Nanobody variants against an ABM domain-containing protein

The target was an ABM domain-containing protein with the sequence: MGIMVDFRVKPGCWEAFNAHIRTHAAATLAEEPGCERFDVLQPLGADGKPDHGRIMLCEIYRDMAAFDAHRANPRMPSVAAGSKDLLAGRELTVCELA

The starting nanobody had the sequence: ELQLVESGGGLVQAGGSLTVSCAASGRPITEKIMGWSRQAPGKERELVAGISRDGSNFYADTVKGRFTISRDNAKNTLYLQMNSLKPEDTAMYYCAAINIPILAGSVHYWGQGTQVTVSG

In silico complex, binder last:
Amino acid sequence: MGIMVDFRVKPGCWEAFNAHIRTHAAATLAEEPGCERFDVLQPLGADGKPDHGRIMLCEIYRDMAAFDAHRANPRMPSVAAGSKDLLAGRELTVCELA
Amino acid sequence: ELQLVESGGGLVQAGGSLTVSCAASGRPITEKIMGWSRQAPGKERELVAGISRDGSNFYADTVKGRFTISRDNAKNTLYLQMNSLKPEDTAMYYCAAINIPILAGSVHYWGQGTQVTVSG
């Protein structure tokens, strides 16, 4: 299972959210055997420079049960709470691997 | 509204077995991801086992082969059979129900917990 997440970051909140989400990524990889990949991606603008208004995730889970285990991780409410005031929006797409 | 009540905890010798139960009321447990988490003194709460809505099971590596999660949909009850218990399994065990909104993050509902203590 592939999960693509596109975060829109509030002005002035990039450093805090970047630190927060990288901590979440590392903890997920350490705690969840069904998580095969959890990359934090920094979008670039048309000028090739980082677009600090956005951060994206590329997540790979072994199967749907592994993704459900991620969503059931008791740390998830804390991750959501730490994100909520830093983000203007979030889009999540659930994908099959081709 | 969904309510979760854990029971069946207690003191057990190392190598022994115990079943904990989670009685749910208000909503069918088949509508949620259901799971067990545990919290040992001085540690963070960790996922132990869960059941997806389709009935698929998942387990933490530390309990695979020893613990079995199950549900009884007619009784609206979740179970965790714990075998070959170790002192490291000592913790407060929490039942959880997780909503999966299509476009939003997970919402977790928790019970009060039931204590499992493994001695020896």

All structures and mutational effects described here were computed, and none was measured in an experiment.

The first mutant, with aspartate in place of Ile33 and methionine in place of Ile98 (numbered sequentially along the nanobody), had a much weaker modelled interaction than the starting design, which served as the baseline. Ile33 in CDR1 had rested against target Asp68, and Ile98 in CDR3 against target Ala72. The mutant could not be placed reliably on the target. A carboxylate beside Asp68 would plausibly be repelled, although the effects of the two mutations were not separated. Neither was kept.

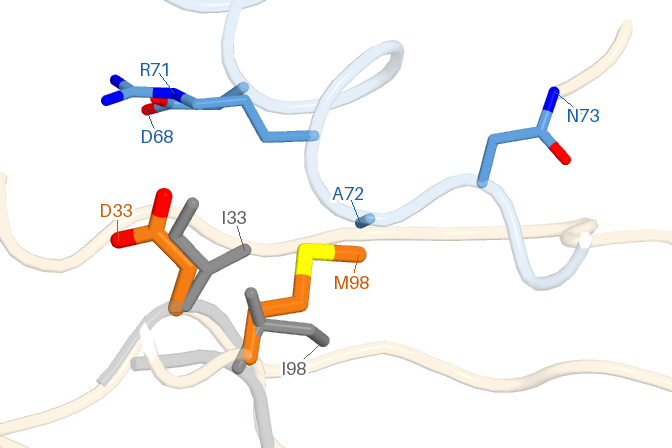
Aspartate in place of Ile33 and methionine in place of Ile98, overlaid on the baseline pose near target Asp68 and Ala72, with old side chains gray, new ones orange and target residues blue. Each close-up shows one of several predicted models, with close polar atoms joined by dashes; the text follows the consensus of the predictions, so the two can differ.

Leucine in place of both Ile33 and Ser52 was predicted to destabilize the complex severely. In the baseline, both nanobody residues met target Asp68, Ile33 through packing and Ser52, in CDR2, through a hydrogen bond. No dependable binding mode emerged for the mutant. A leucine side chain cannot form that bond, and the altered branching at position 33 may also have fitted poorly. The baseline was unchanged.

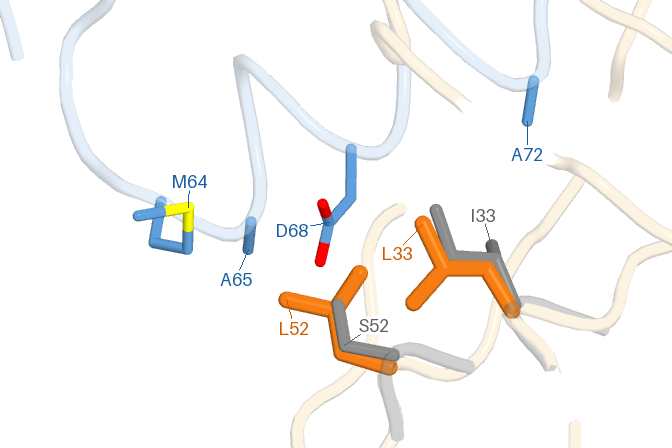
Leucine in place of Ile33 and Ser52, overlaid on the baseline pose near target Met64, Ala65, Asp68 and Ala72.

With tyrosine in place of Phe58 and tryptophan in place of Ile100, the modelled interaction became weaker. Phe58 in CDR2 had lain across Asp68, Ala69 and Ala72 on a target helix, while Ile100 in CDR3 had leaned on target Arg71. Both replacements added bulk that a close fit against the helix might not accommodate, but the mutant's position was too uncertain to confirm this, and it was set aside.

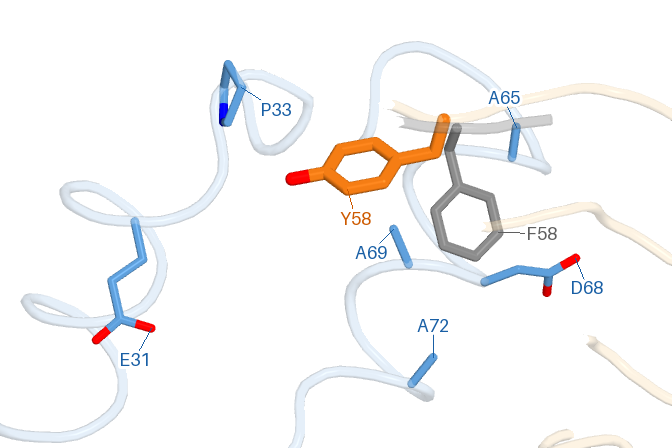
Tyrosine in place of Phe58, with target Pro33, Ala65, Asp68, Ala69 and Ala72.

Glutamate in place of Asn99 and leucine in place of Ser106, both in CDR3, were predicted to stabilize the complex. Ser106 had formed a hydrogen bond to the backbone of target Arg71, whereas Leu106 packed against target Arg71 and Met76. Nonpolar contact with methionine and the aliphatic part of arginine may have outweighed the lost bond. Nanobody position 99 had no persistent target contact before or after, though a contribution from it could not be excluded. This mutant became the baseline.

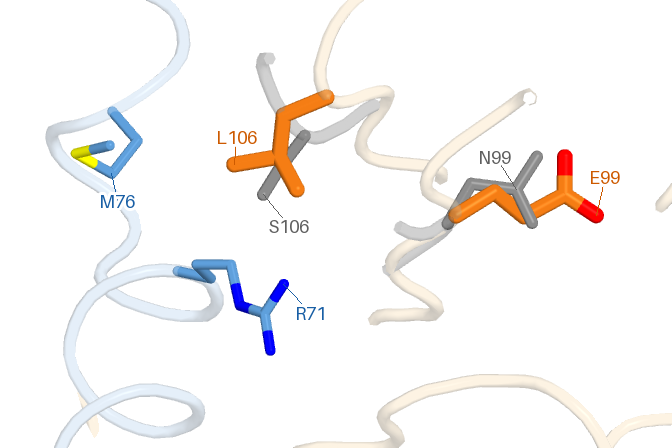
Leucine in place of Ser106 and glutamate in place of Asn99, with target Arg71 and Met76.

A mutant carrying threonine in place of Ser56 and methionine in place of Ile98 gave a far weaker modelled interaction. Ser56 in CDR2 had only grazed target Ala65, and Ile98 had sat against target Ala72; the new contacts could not be assigned with confidence. Methionine at 98 was shared with the first mutant, suggesting that compact, branched isoleucine suited Ala72 better than a long, flexible chain, but it was never tested alone. Both mutations were dropped.

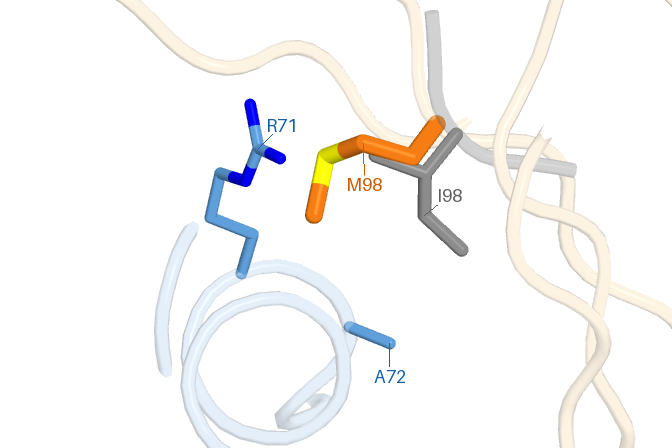
Methionine in place of Ile98, with target Arg71 and Ala72.

Lysine in place of Ser52, as a single mutation, was predicted to destabilize the complex greatly. It removed the hydroxyl that had bonded to target Asp68, and the model no longer settled on a clear orientation. Although lysine can pair with aspartate, this site probably required a short hydrogen-bond donor and had little room for a long side chain, even one of complementary charge. Ser52 was retained.

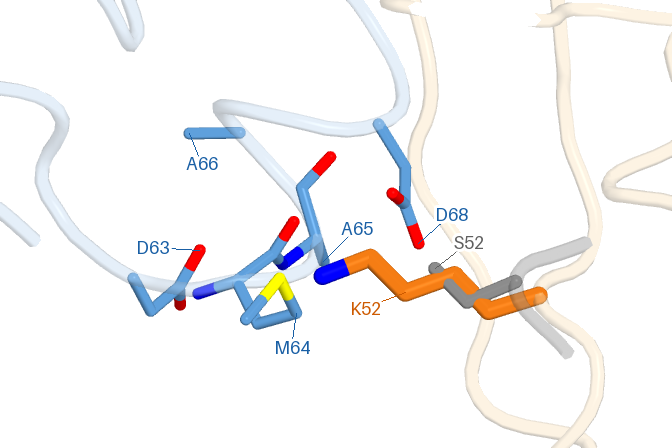
Lysine in place of Ser52, overlaid on the baseline pose near target Asp63, Ala65 and Asp68.

Glutamine in place of Phe58 made the modelled interaction much weaker. In the current baseline the ring covered target Ala65, Asp68, Ala69 and Ala72, whereas the mutant had no trustworthy placement. The small alanine side chains likely presented a flat, nonpolar helix face, which an aromatic ring could cover better than a flexible, polar amide. Phe58 stayed in the baseline.

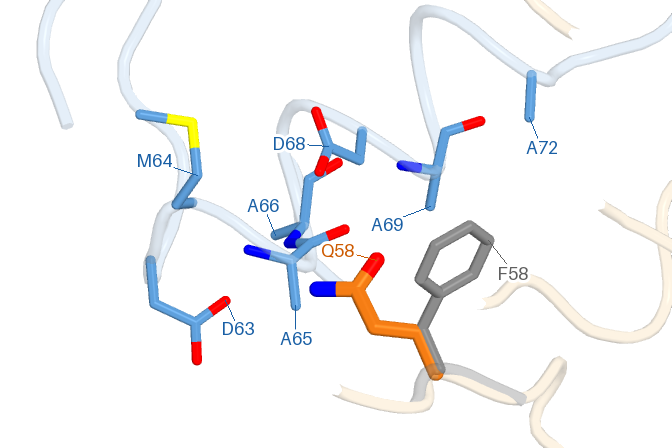
Glutamine in place of Phe58, overlaid on the baseline pose near target Ala65, Asp68, Ala69 and Ala72.

With phenylalanine in place of Lys32, the modelled interaction grew stronger. Neither residue at this CDR1 position touched the target consistently, and elsewhere nanobody Leu106 lost its contact with target Met76. The contacts therefore did not explain the gain, although an indirect effect on loop shape or charge was possible. Phe32 was carried forward along with Glu99 and Leu106.

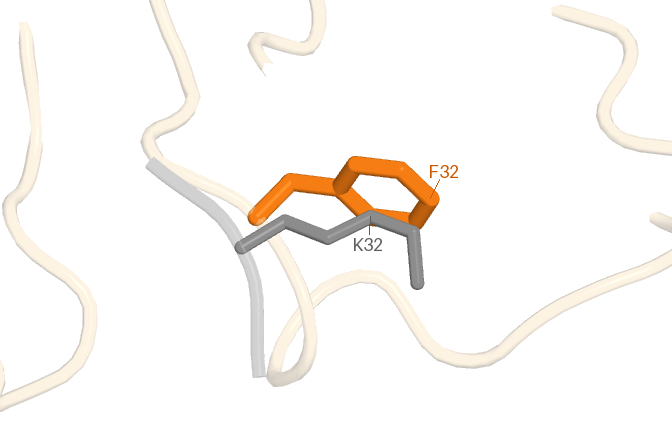
Phenylalanine in place of Lys32, with no target residue near enough to be drawn.

Methionine in place of Ser56 together with tyrosine in place of Leu106 was predicted to destabilize the complex. Met56 packed against target Ala65, which serine had scarcely reached, while Tyr106 contacted target Met76 instead of Arg71. The larger, more rigid tyrosine may have fitted less well beside Arg71, but either mutation could have caused the loss. The baseline remained as it was.

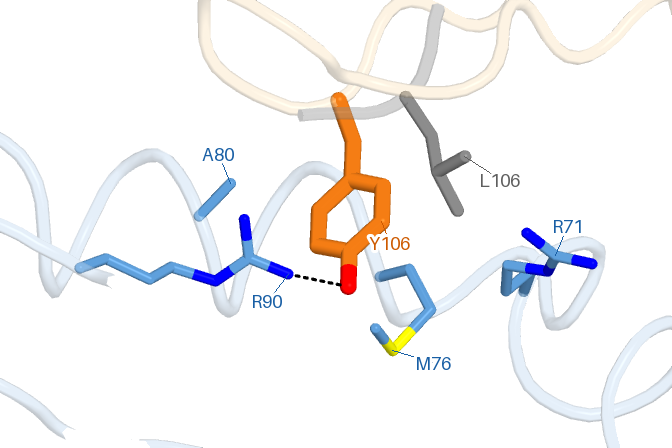
Tyrosine in place of Leu106, with target Arg71, Met76, Ala80 and Arg90.

Tyrosine in place of Ser52 and glutamine in place of Leu106 weakened the modelled interaction sharply. The original residues had supplied the hydrogen bond to target Asp68 and packing against target Arg71, and no reliable arrangement was found for their replacements. Crowding at position 52 would agree with the leucine and lysine results, while a polar amide at 106 may have added to the cost. Neither mutation was adopted.

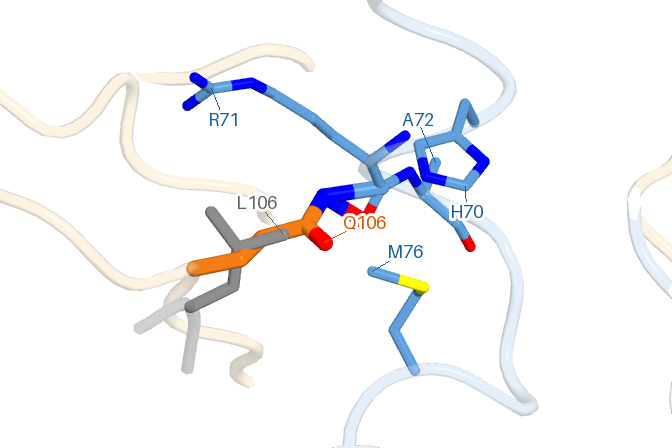
Glutamine in place of Leu106, with target His70, Arg71, Ala72 and Met76.

The CDR3 mutant with isoleucine in place of Leu103 and lysine in place of Leu106 was predicted to form a far less stable complex. Leu103 had no lasting target contact in this baseline, whereas Leu106 lay against target Arg71. Lysine would have brought a positive charge close to that arginine, making repulsion a reasonable inference, although the mutant's geometry was unresolved and the change at 103 could also have mattered. Both leucines were kept.

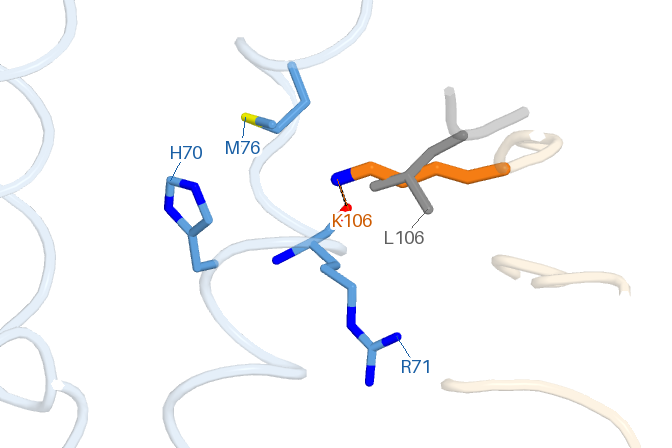
Lysine in place of Leu106, with target His70, Arg71 and Met76.

Isoleucine in place of Phe58, combined with lysine in place of His108, left the modelled interaction much weaker. Phe58 had covered the target's alanine-rich helix face, and His108 in CDR3 had bonded to the backbone of target Arg71 while packing against Ala72 and Pro77. The mutant yielded no credible binding geometry. Each mutation removed a flat ring, which may have spoiled the fit at either site, and the pair was discarded.

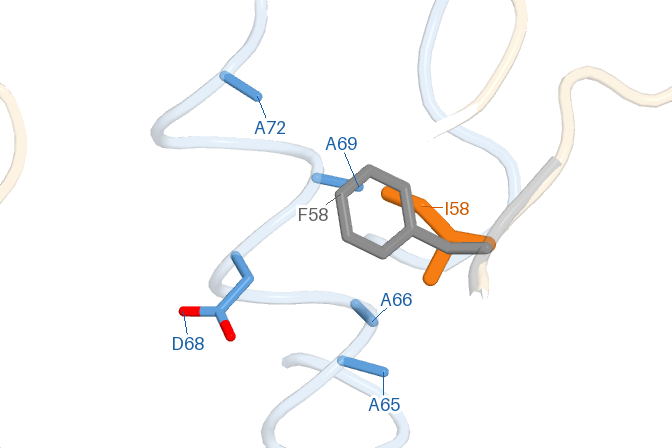
Isoleucine in place of Phe58, overlaid on the baseline pose near target Ala65, Asp68, Ala69 and Ala72.

Glycine in place of Ser52 and tyrosine in place of Phe58 were predicted to destabilize the complex strongly. The mutant's contacts were uncertain, but glycine had no side chain to reproduce the bond to target Asp68, suggesting that small size alone was insufficient at position 52. Tyrosine added a hydroxyl to the ring that had covered the target alanines, and it had also appeared in an earlier unfavorable pair. The loss could not be apportioned, and the baseline stood.

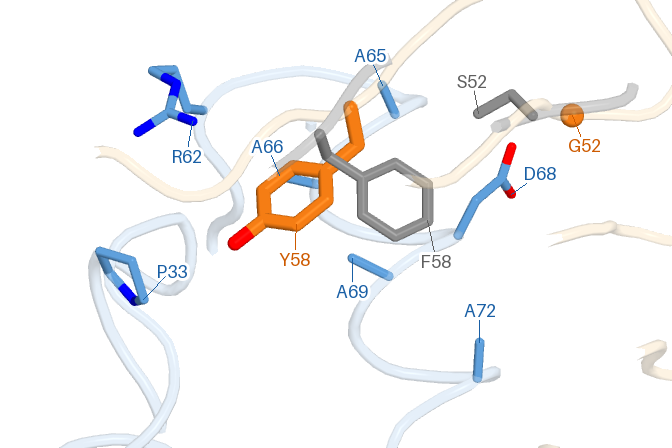
Tyrosine in place of Phe58 and glycine in place of Ser52, with target Ala65, Asp68, Ala69 and Ala72.

Aspartate in place of Gly105 and phenylalanine in place of His108, both in CDR3, strengthened the modelled interaction. Gly105 had merely brushed Arg90 on a target strand, whereas Asp105 formed a salt bridge with it. Phe108 gave up the hydrogen bond to the target Arg71 backbone, kept the packing against Ala72 and Pro77, and extended it to Asn73 and Met76. Charge pairing and broader nonpolar contact may both have contributed, and both mutations entered the baseline.

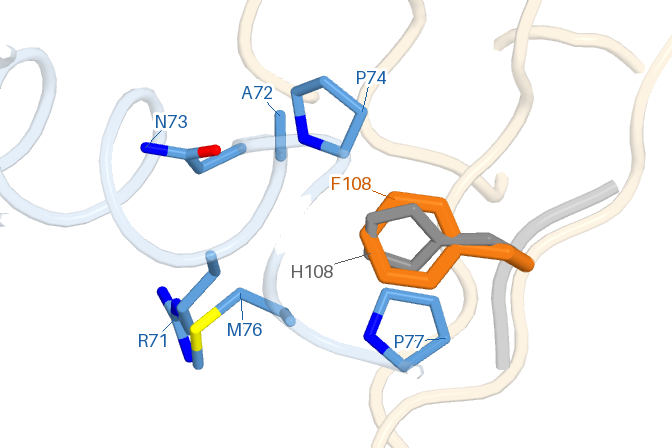
Phenylalanine in place of His108, with target Arg71, Ala72, Asn73, Met76 and Pro77.

Leucine in place of Ile100 and glycine in place of Ile102 were predicted to stabilize the complex further. Leu100 lay against target Arg71 as isoleucine had, and nanobody position 102 made no sustained target contact in either form. The contacts thus offered no clear explanation, though glycine may have allowed CDR3 to adopt a more favorable conformation. The pair was carried forward.

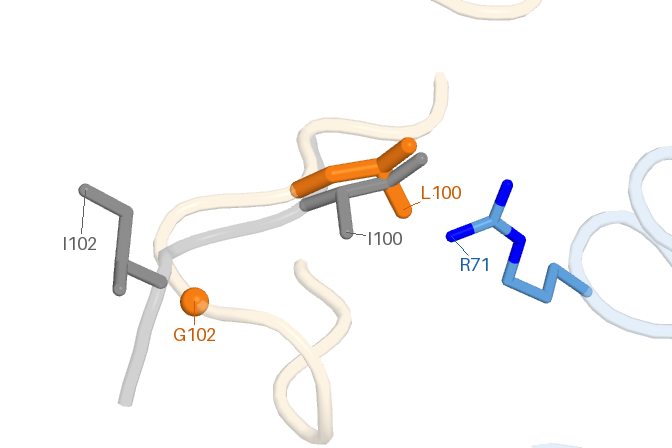
Leucine in place of Ile100 and glycine in place of Ile102, with target Arg71.

With isoleucine in place of Ala104 and glutamate in place of Asp105, the modelled interaction was essentially unchanged. In the baseline CDR3, the backbone of Ala104 had hydrogen-bonded to target Arg90, and Asp105 had formed the salt bridge. Ile104 instead packed against target Arg90 and Leu92, while Glu105 held no stable contact. New packing may have offset the lost polar interactions. The baseline was retained.

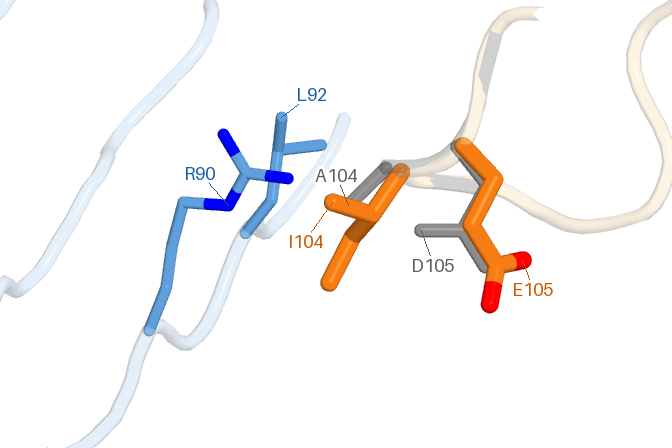
Isoleucine in place of Ala104 and glutamate in place of Asp105, with target Arg90 and Leu92.

The best design overall carried Phe32, Glu99, Leu100, Gly102, Asp105, Leu106 and Phe108. Its modelled interaction was far stronger than that of the starting nanobody, and its interface was predicted with confidence.

Its sequence was: ELQLVESGGGLVQAGGSLTVSCAASGRPITEFIMGWSRQAPGKERELVAGISRDGSNFYADTVKGRFTISRDNAKNTLYLQMNSLKPEDTAMYYCAAIELPGLADLVFYWGQGTQVTVSG

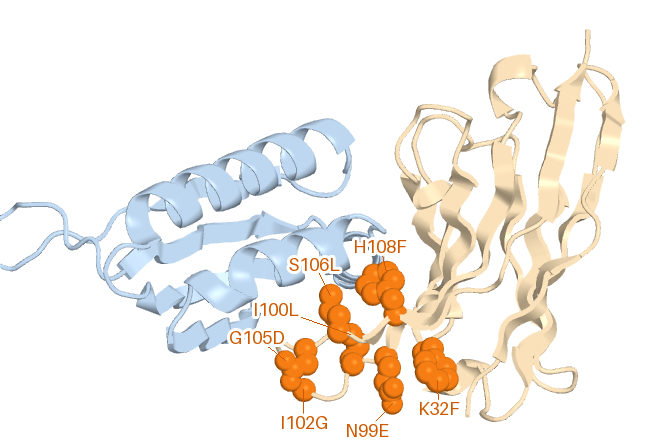
The whole final complex, with the target pale blue, the nanobody pale orange and side chains that differ from the start shown as orange spheres.

Taken together, the predictions favored a largely nonpolar binder surface over the target region from Ala65 to Pro77, with a few well-placed polar contacts. Single mutations gave the clearest support to a small hydrogen-bond donor, Ser52, at target Asp68 and an aromatic ring, Phe58, over the neighboring alanines. In the best design, branched aliphatic residues accompanied them: Ile33 met target Asp68, Ile98 met Ala72, Leu100 met Arg71, and Leu106 reached both Arg71 and, once again, Met76. Phe108 covered the target surface around Met76 and Pro77. The nanobody framework also took part, with Arg45 and Trp110 against target Pro74, Leu47 against Ala69 and Ala72, and Asp61 against Pro33.

On the target strands, the favored design engaged Arg90 through a short acidic side chain at nanobody position 105 and the backbone of Ala104, while its Leu103 rested against target Leu92 and Val94. Phe32 was also favored, despite lacking a persistent contact. The predictions argued against lysine at nanobody position 52 and glutamine at 58. With less certainty, because the mutations came in pairs, they also disfavored bulky residues or glycine at 52, tyrosine or isoleucine at 58, aspartate or leucine at 33, methionine at 98, tyrosine or glutamine at 106, and a positive charge at 106 or 108 beside target Arg71.